Editing a nanobody against a TonB family protein

The target is a TonB family protein from Alteromonadales, possibly a single domain of it, and the binder is a 114-residue nanobody. All structures and binding outcomes here are computed predictions, not laboratory measurements.

Target sequence: MKHLALILLGFALVGCKSTPEKFLSTSAVKIEQAELSKYWLQKDDEFSFEISTRKTPTKNGTVFLNYLIDSNGEIFDAKIMNSTPNHSWDKFALKALENTKYINAESNPNKTPVIVTTKIDFEAK

Starting design: QVQLVESGGGLVQAEGSLRLSCLVSGDYIFANFMGWYRQAPGKQREFVARIGFFGGINYADSVRGRFTISKDNSKKTLYLQMGSLQPEDTAVYYCRLTGSRVYWGQGTQVTVSS

Folding the sequences together gives this model.
Amino acid sequence: MKHLALILLGFALVGCKSTPEKFLSTSAVKIEQAELSKYWLQKDDEFSFEISTRKTPTKNGTVFLNYLIDSNGEIFDAKIMNSTPNHSWDKFALKALENTKYINAESNPNKTPVIVTTKIDFEAK
Amino acid sequence: QVQLVESGGGLVQAEGSLRLSCLVSGDYIFANFMGWYRQAPGKQREFVARIGFFGGINYADSVRGRFTISKDNSKKTLYLQMGSLQPEDTAVYYCRLTGSRVYWGQGTQVTVSS
Repeated sequence: MKHLALILLGFALVGCKSTPEKFLSTSAVKIEQAELSKYWLQKDDEFSFEISTRKTPTKNGTVFLNYLIDSNGEIFDAKIMNSTPNHSWDKFALKALENTKYINAESNPNKTPVIVTTKIDFEAK
Repeated sequence: QVQLVESGGGLVQAEGSLRLSCLVSGDYIFANFMGWYRQAPGKQREFVARIGFFGGINYADSVRGRFTISKDNSKKTLYLQMGSLQPEDTAVYYCRLTGSRVYWGQGTQVTVSS
């Protein structure tokens, strides 16, 4: 059993080194933002990054993000669909998404992957 | 830093309605969640409703269909529209904001009489 235990430990360590791969239990469903909570819930965690008010844009903005939530709640294929003014809020929107984790809703026991466009409004000041 | 001030609580008869407000003041905030929690006498504080930064809304099963959470970013205010109130909705209602840290308001009392 010494070799078997060593092999299992080795595979676990190798698995922890790799980036997550996209996993789709079924074909992804394109949904509206209002339907998101029927499928996937943001995990209620504190963010680990800081936002300095001195380095944020000085005008209110709106960003439309399109992304995939896979069957493990991992985010893939994020892209900016529209952003005003002049893409000034893009990096903050993407940073927020990068720090977001999803868990499947009780109404989504099959862990259906989704594609969604979310509208995000930013308030400067 | 950030302060949360609830208002709109009070005494209301069963089947009545109330609208709670939570004014967010302080520096600009990138909030993961804004939400409402409540604590009835002798009970643990429980989740009521939340709205996520990406627009996802969740309700506790006990309030789904009766309560509506919303926000007005220009007024920096979170709302809870409570309809079809029952005596079991009696509690202190707390506003919660989750960003780089968790912020709580001081709470507002809601009392529903039969």

Residues are numbered sequentially along each chain, not by an antibody scheme. In the starting model, CDR2 residues F53 and F54 lie against a largely nonpolar target surface around A96 and I120, while their backbones hydrogen-bond to target Q42. In CDR1, F30 meets target F47, F49 and I51, and N32 and F33 sit near target Q42. Binder Y37, R96 and T98 make polar contacts with target D44. Each mutant is built on and compared with the current lead, initially this design.

1. What does Y28K/R101K do to CDR1 and CDR3? Result: predicted binding is essentially unchanged, and neither edit is kept. Binder Y28 only grazes target E123, whereas K28 forms a salt bridge with it and reaches target T53 and K125. Position 101 gives up a faint contact with target E46, and binder F30 and N32 leave target F47. A new charge pair need not bring a net gain.

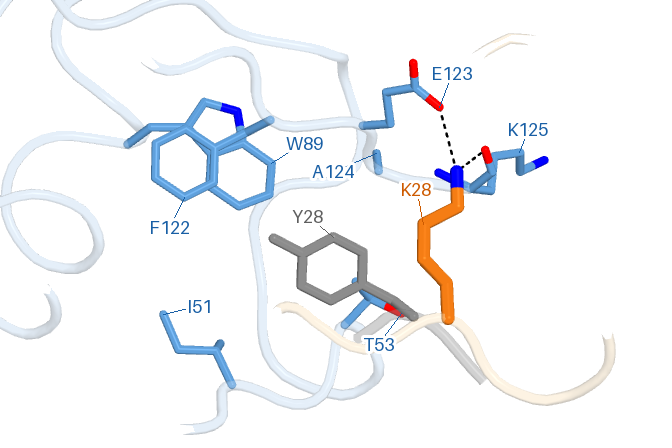
Y28K near target T53, E123 and K125, with the old side chain gray, the new one orange and target residues blue. Each close-up shows one of several predicted models, with close polar atoms joined by dashes; the text goes by what most predictions agree on, which may be fewer bonds.

2. How does N32T/F33I fare in CDR1? Result: the calculation has no clear preference, so the lead stays. The shorter T32 loses asparagine's hydrogen bonds to target Q42 and the D45 backbone. I33 still meets target Q42 and D44, exchanging K43 for F47. Those hydrogen bonds appear dispensable in this pairing.

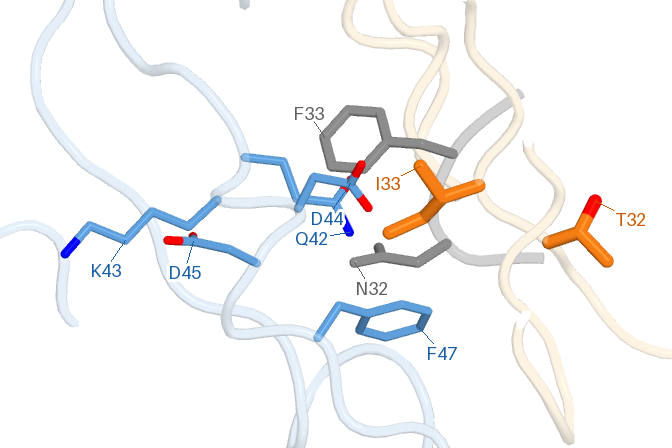
N32T/F33I with target Q42, K43, D44, D45 and F47.

3. What follows from A31W/G52D, which enlarges small residues in CDR1 and CDR2? Result: predicted binding holds level, and the mutant is set aside. Despite its size, W31 finds no lasting partner where alanine brushed target F47. D52 rests against target Q42, which glycine hardly reached, suggesting room for a side chain there.

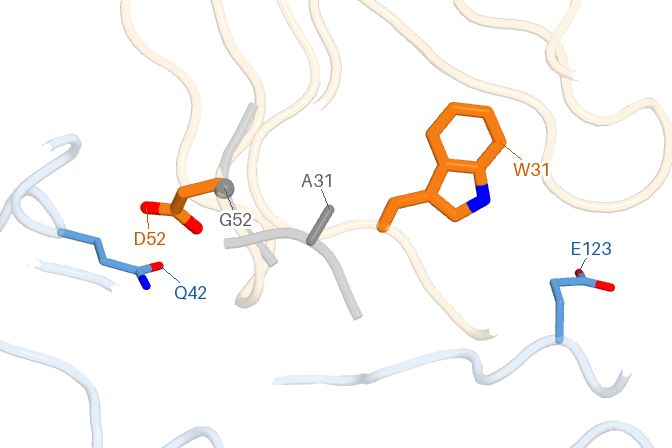
A31W/G52D with target Q42 and E123.

4. Does Y28L/G99R make a difference? Result: the calculation rates it much like the lead, which remains. L28 loses tyrosine's marginal contact with target E123, which instead bonds to the backbone of binder S74. In CDR3, R99 preserves glycine's backbone hydrogen bond to target F47, a link that needs no particular side chain.

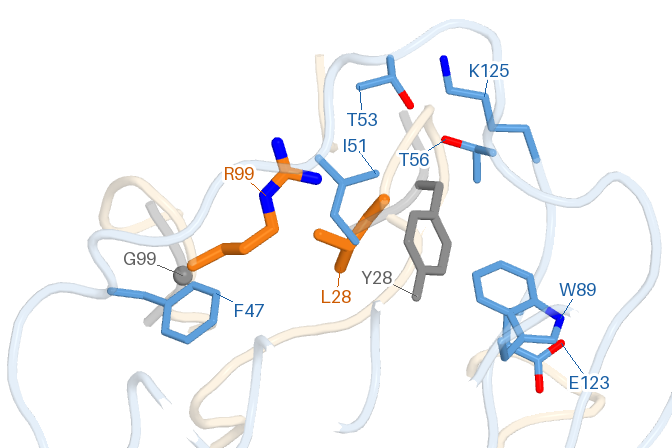
Y28L/G99R with target F47, I51, T53 and E123.

5. What about Y28S/N32Y, both in CDR1? Result: predicted binding is weaker, and the edits are dropped. The mutant cannot be placed reliably, so its contacts are unknown. Since position 28 has tolerated other replacements, a bulky ring where N32 bonded to target Q42 and D45 is the likelier cause, though neither edit is tested alone.

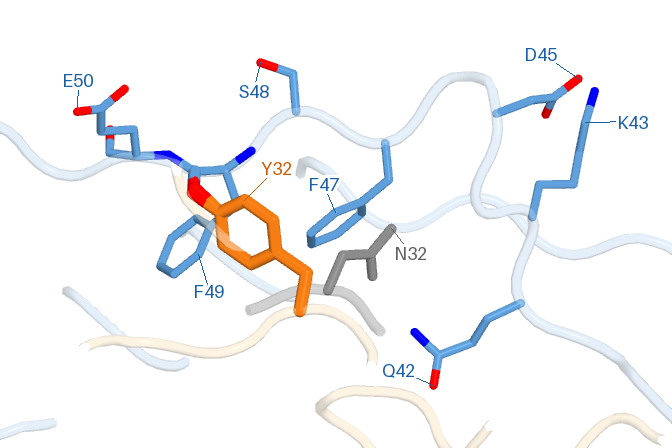
N32Y with target Q42, D45, F47 and S48.

6. How does the interface respond to F33Q/T98K? Result: the pair is disfavored by the calculation and discarded. No dependable binding arrangement emerges. The edits remove a CDR1 ring lying along target Q42 to D44 and a CDR3 hydroxyl bonded to D44. Lysine might seem suited to that acidic neighborhood, but charge alone is evidently a poor guide.

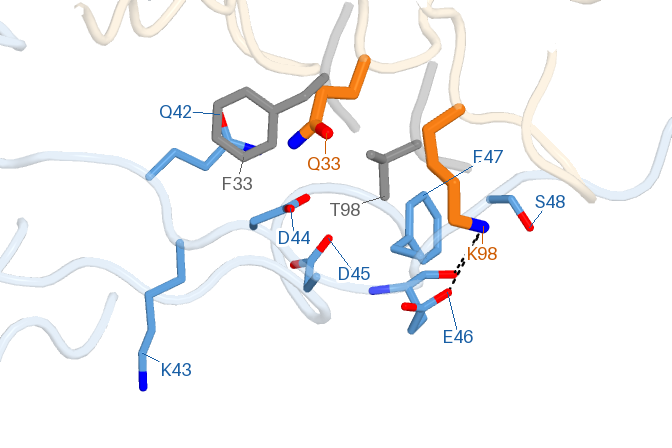
F33Q/T98K with target Q42, K43, D44 and E46.

7. What does G99S do by itself in CDR3? Result: predicted binding scarcely moves, so glycine stays. The backbone hydrogen bond at this position shifts from target F47 to S48, and binder R96 gains a salt bridge with target E46. Binder F30 and N32 lose contact with target F47, so gains and losses may cancel.

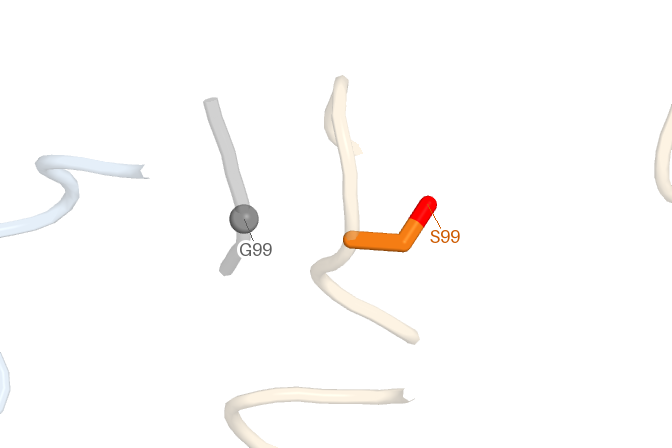
G99S, with no target residue near enough to be drawn.

8. How does F53Q/N58K play out in CDR2? Result: it is predicted to impair binding and is not kept. Glutamine replaces the ring resting on target A96, I120 and F122, and lysine replaces the asparagine beside target L41. Lost nonpolar contact may matter, but the modelled complex is too uncertain to show it.

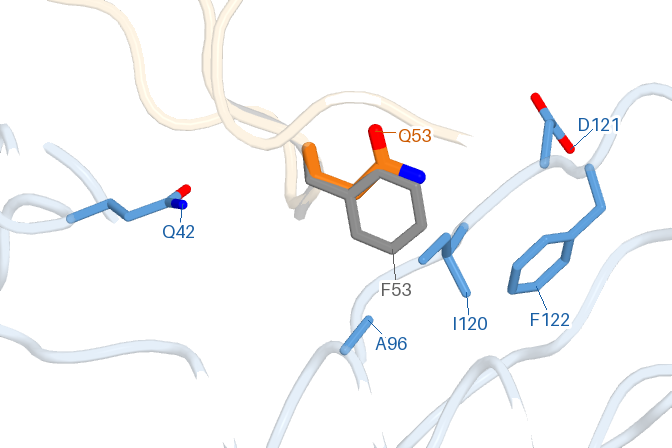
F53Q with target Q42, A96, I120 and F122.

9. What happens with N58P/R101Q? Result: predicted binding is about equal, leaving the lead in place. P58 retains contact with target L41 and adds S37, while Q101 has no persistent partner. Binder F54 reaches target L65, but binder N32 loses its hydrogen bond to target Q42. Position 58 seems able to accommodate even a rigid proline.

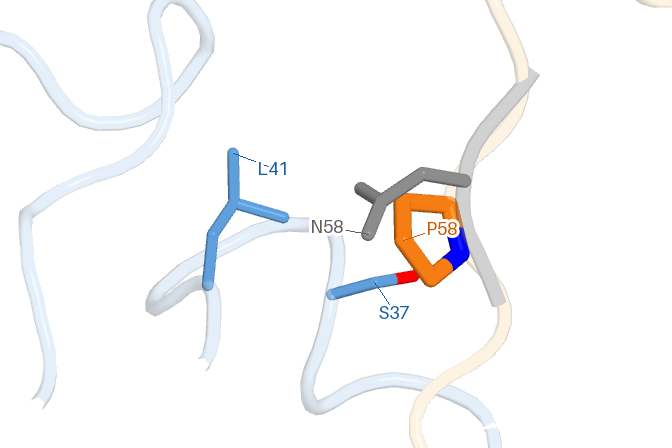
N58P with target S37 and L41.

10. Does I57R in CDR2 alter the picture? Result: it is neither favored nor disfavored by the calculation, and isoleucine stays. The backbone hydrogen bond from I57 to target S37 disappears, and arginine only skims target S37 and L41. That bond appears to contribute little here.

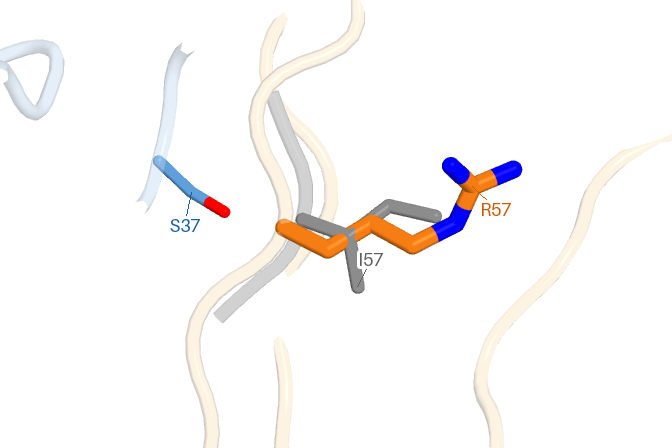
I57R with target S37.

11. What is the effect of N32P/F33K in CDR1? Result: predicted binding is much weaker, and the lead stands. No trustworthy complex is obtained. Proline removes the amide bonded to target Q42 and constrains the loop, while lysine puts a positive charge near target K43. Either could be responsible, as this stretch accepted the uncharged N32T/F33I.

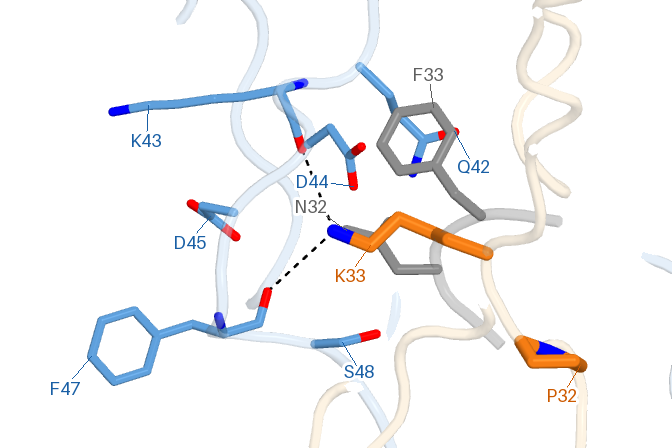
N32P/F33K with target Q42, K43, D44 and D45.

12. What comes of F53W alone in CDR2? Result: the calculation disfavors it, so it is dropped. Its position on the target is uncertain, but the single edit ties the loss to residue 53. Tryptophan may be too broad for the space phenylalanine occupies among target A96, I120 and F122.

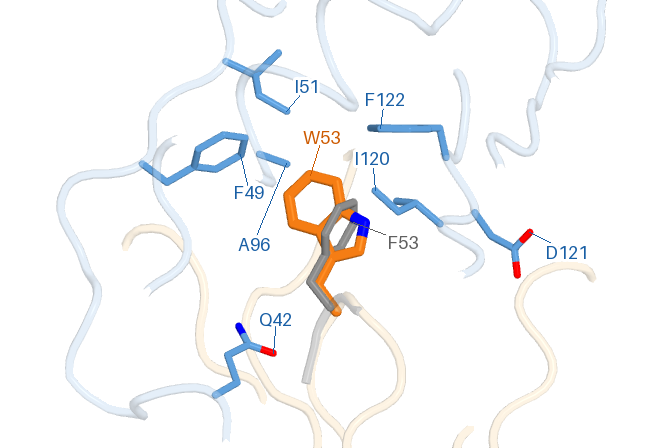
F53W with target Q42, A96, I120 and F122.

13. Where does F53K/V102A lead? Result: predicted binding is stronger, and this mutant becomes the current lead. K53 keeps the backbone bond to target Q42 and contact with A96 and I120, and adds hydrogen bonds to target T100 and the A96 backbone. Lysine's slim hydrocarbon stem and polar tip plausibly suit this mixed surface. In CDR3, A102 gives up valine's contact with target E46, while in CDR1, I29 now meets target F122 and pairs backbones with E123. The contacts point toward K53, but neither edit is isolated.

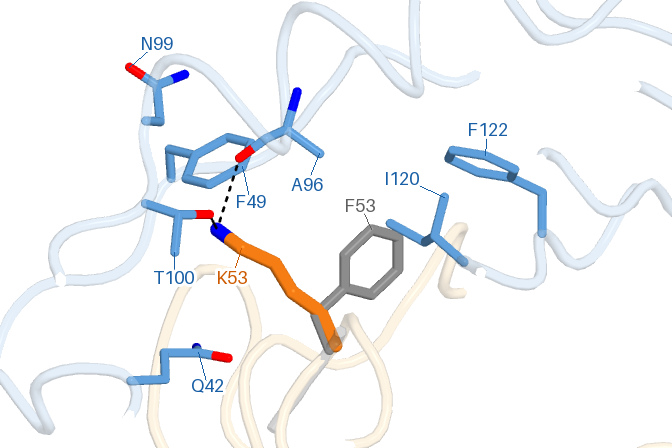
F53K with target Q42, A96, T100 and I120.

14. What does G99S do on this background? Result: it is predicted to improve binding and joins the lead. Here G99 only brushes target S48 and F49, whereas S99 makes a backbone-to-backbone hydrogen bond with S48. Binder F30, N32 and T98 gain contacts with target S48, E46 and F47, respectively. The earlier neutral outcome may reflect that serine then replaced an existing bond, whereas now it supplies a missing one.

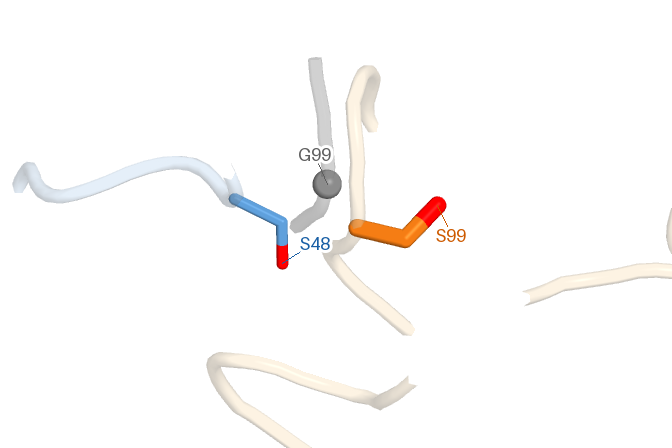
G99S with target S48.

15. How does Y28W/G52S compare? Result: predicted binding is far weaker, and both edits are rejected. In the lead, binder Y28 rests against target E123 and binder G52 lies just within reach of target Q42. The mutant has no credible placement, and the old contacts do not explain so large a drop.

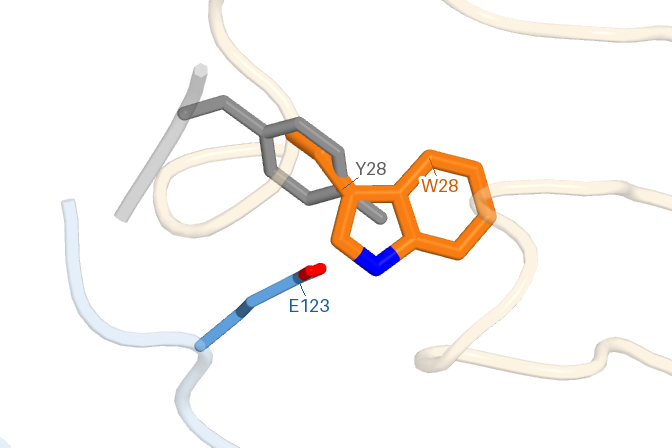
Y28W with target E123.

16. What does K53S/I57Y bring to CDR2? Result: the pair is predicted to impair binding, so the lead is retained. S53 hydrogen-bonds to target Q42 but loses lysine's links to target A96, T100 and I120, along with a salt bridge to E46. Y57 preserves the backbone bond to target S37. Serine's short reach is therefore the more plausible cause.

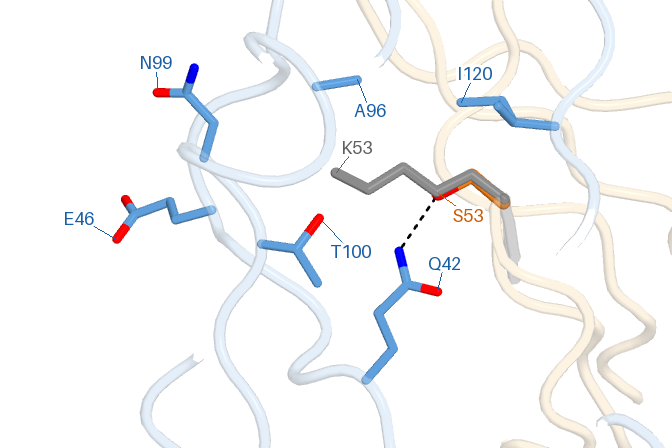
K53S with target Q42, E46, A96, T100 and I120.

17. What is the outcome of G52A/N58E, also in CDR2? Result: the calculation favors it, and it becomes the lead. A52 settles against target Q42 and E58 against target L41, firming up marginal contacts. Binder framework residue D61 also no longer sits near the like-charged target E106. Closer fit and less repulsion may both help, and the credit cannot be divided between the edits.

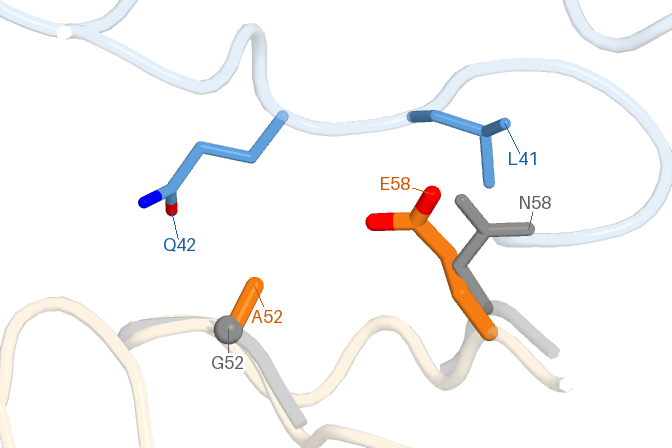
G52A/N58E with target L41 and Q42.

The best design overall carries G52A/F53K/N58E/G99S/V102A. Its predicted binding is much stronger than that of the starting design, and its interface is modelled with confidence.

Final design: QVQLVESGGGLVQAEGSLRLSCLVSGDYIFANFMGWYRQAPGKQREFVARIAKFGGIEYADSVRGRFTISKDNSKKTLYLQMGSLQPEDTAVYYCRLTSSRAYWGQGTQVTVSS

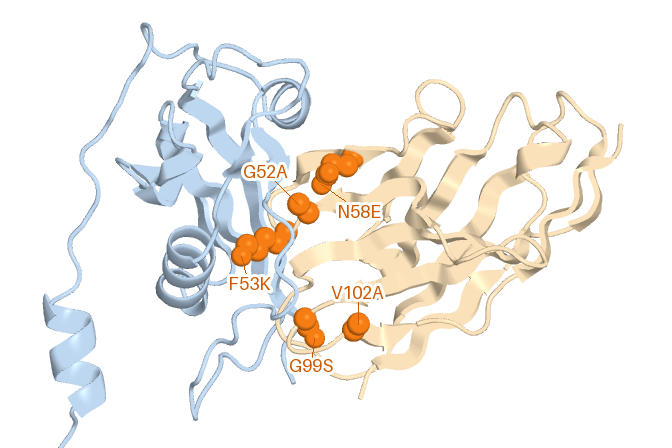
The whole final complex, with the target pale blue, the binder pale orange and the changed side chains as orange spheres.

What does this target want from a binder? The predictions favor aromatic side chains at binder positions 30 and 54, covering the nonpolar surface formed by target F49, I51, L65, A96, L97, I120 and F122, although neither position was varied. Target Q42 is a hub for binder N32, F33, A52 and K53. At 53, the favored design has a long, slim side chain whose polar tip reaches target T100 and the A96 backbone. Alanine at 52 and glutamate at 58 are favored together, and serine at 99 is favored once F53K/V102A is present.

Around this core, binder I29 pairs backbones with target E123, and binder R50, K71 and K76 form salt bridges with target D44, D121 and E123, respectively. The predictions argue against tryptophan at 53. More tentatively, because the edits came in pairs, they disfavor serine or glutamine at 53, tyrosine or proline at 32, polar or charged replacements at 33, and the Y28W/G52S combination.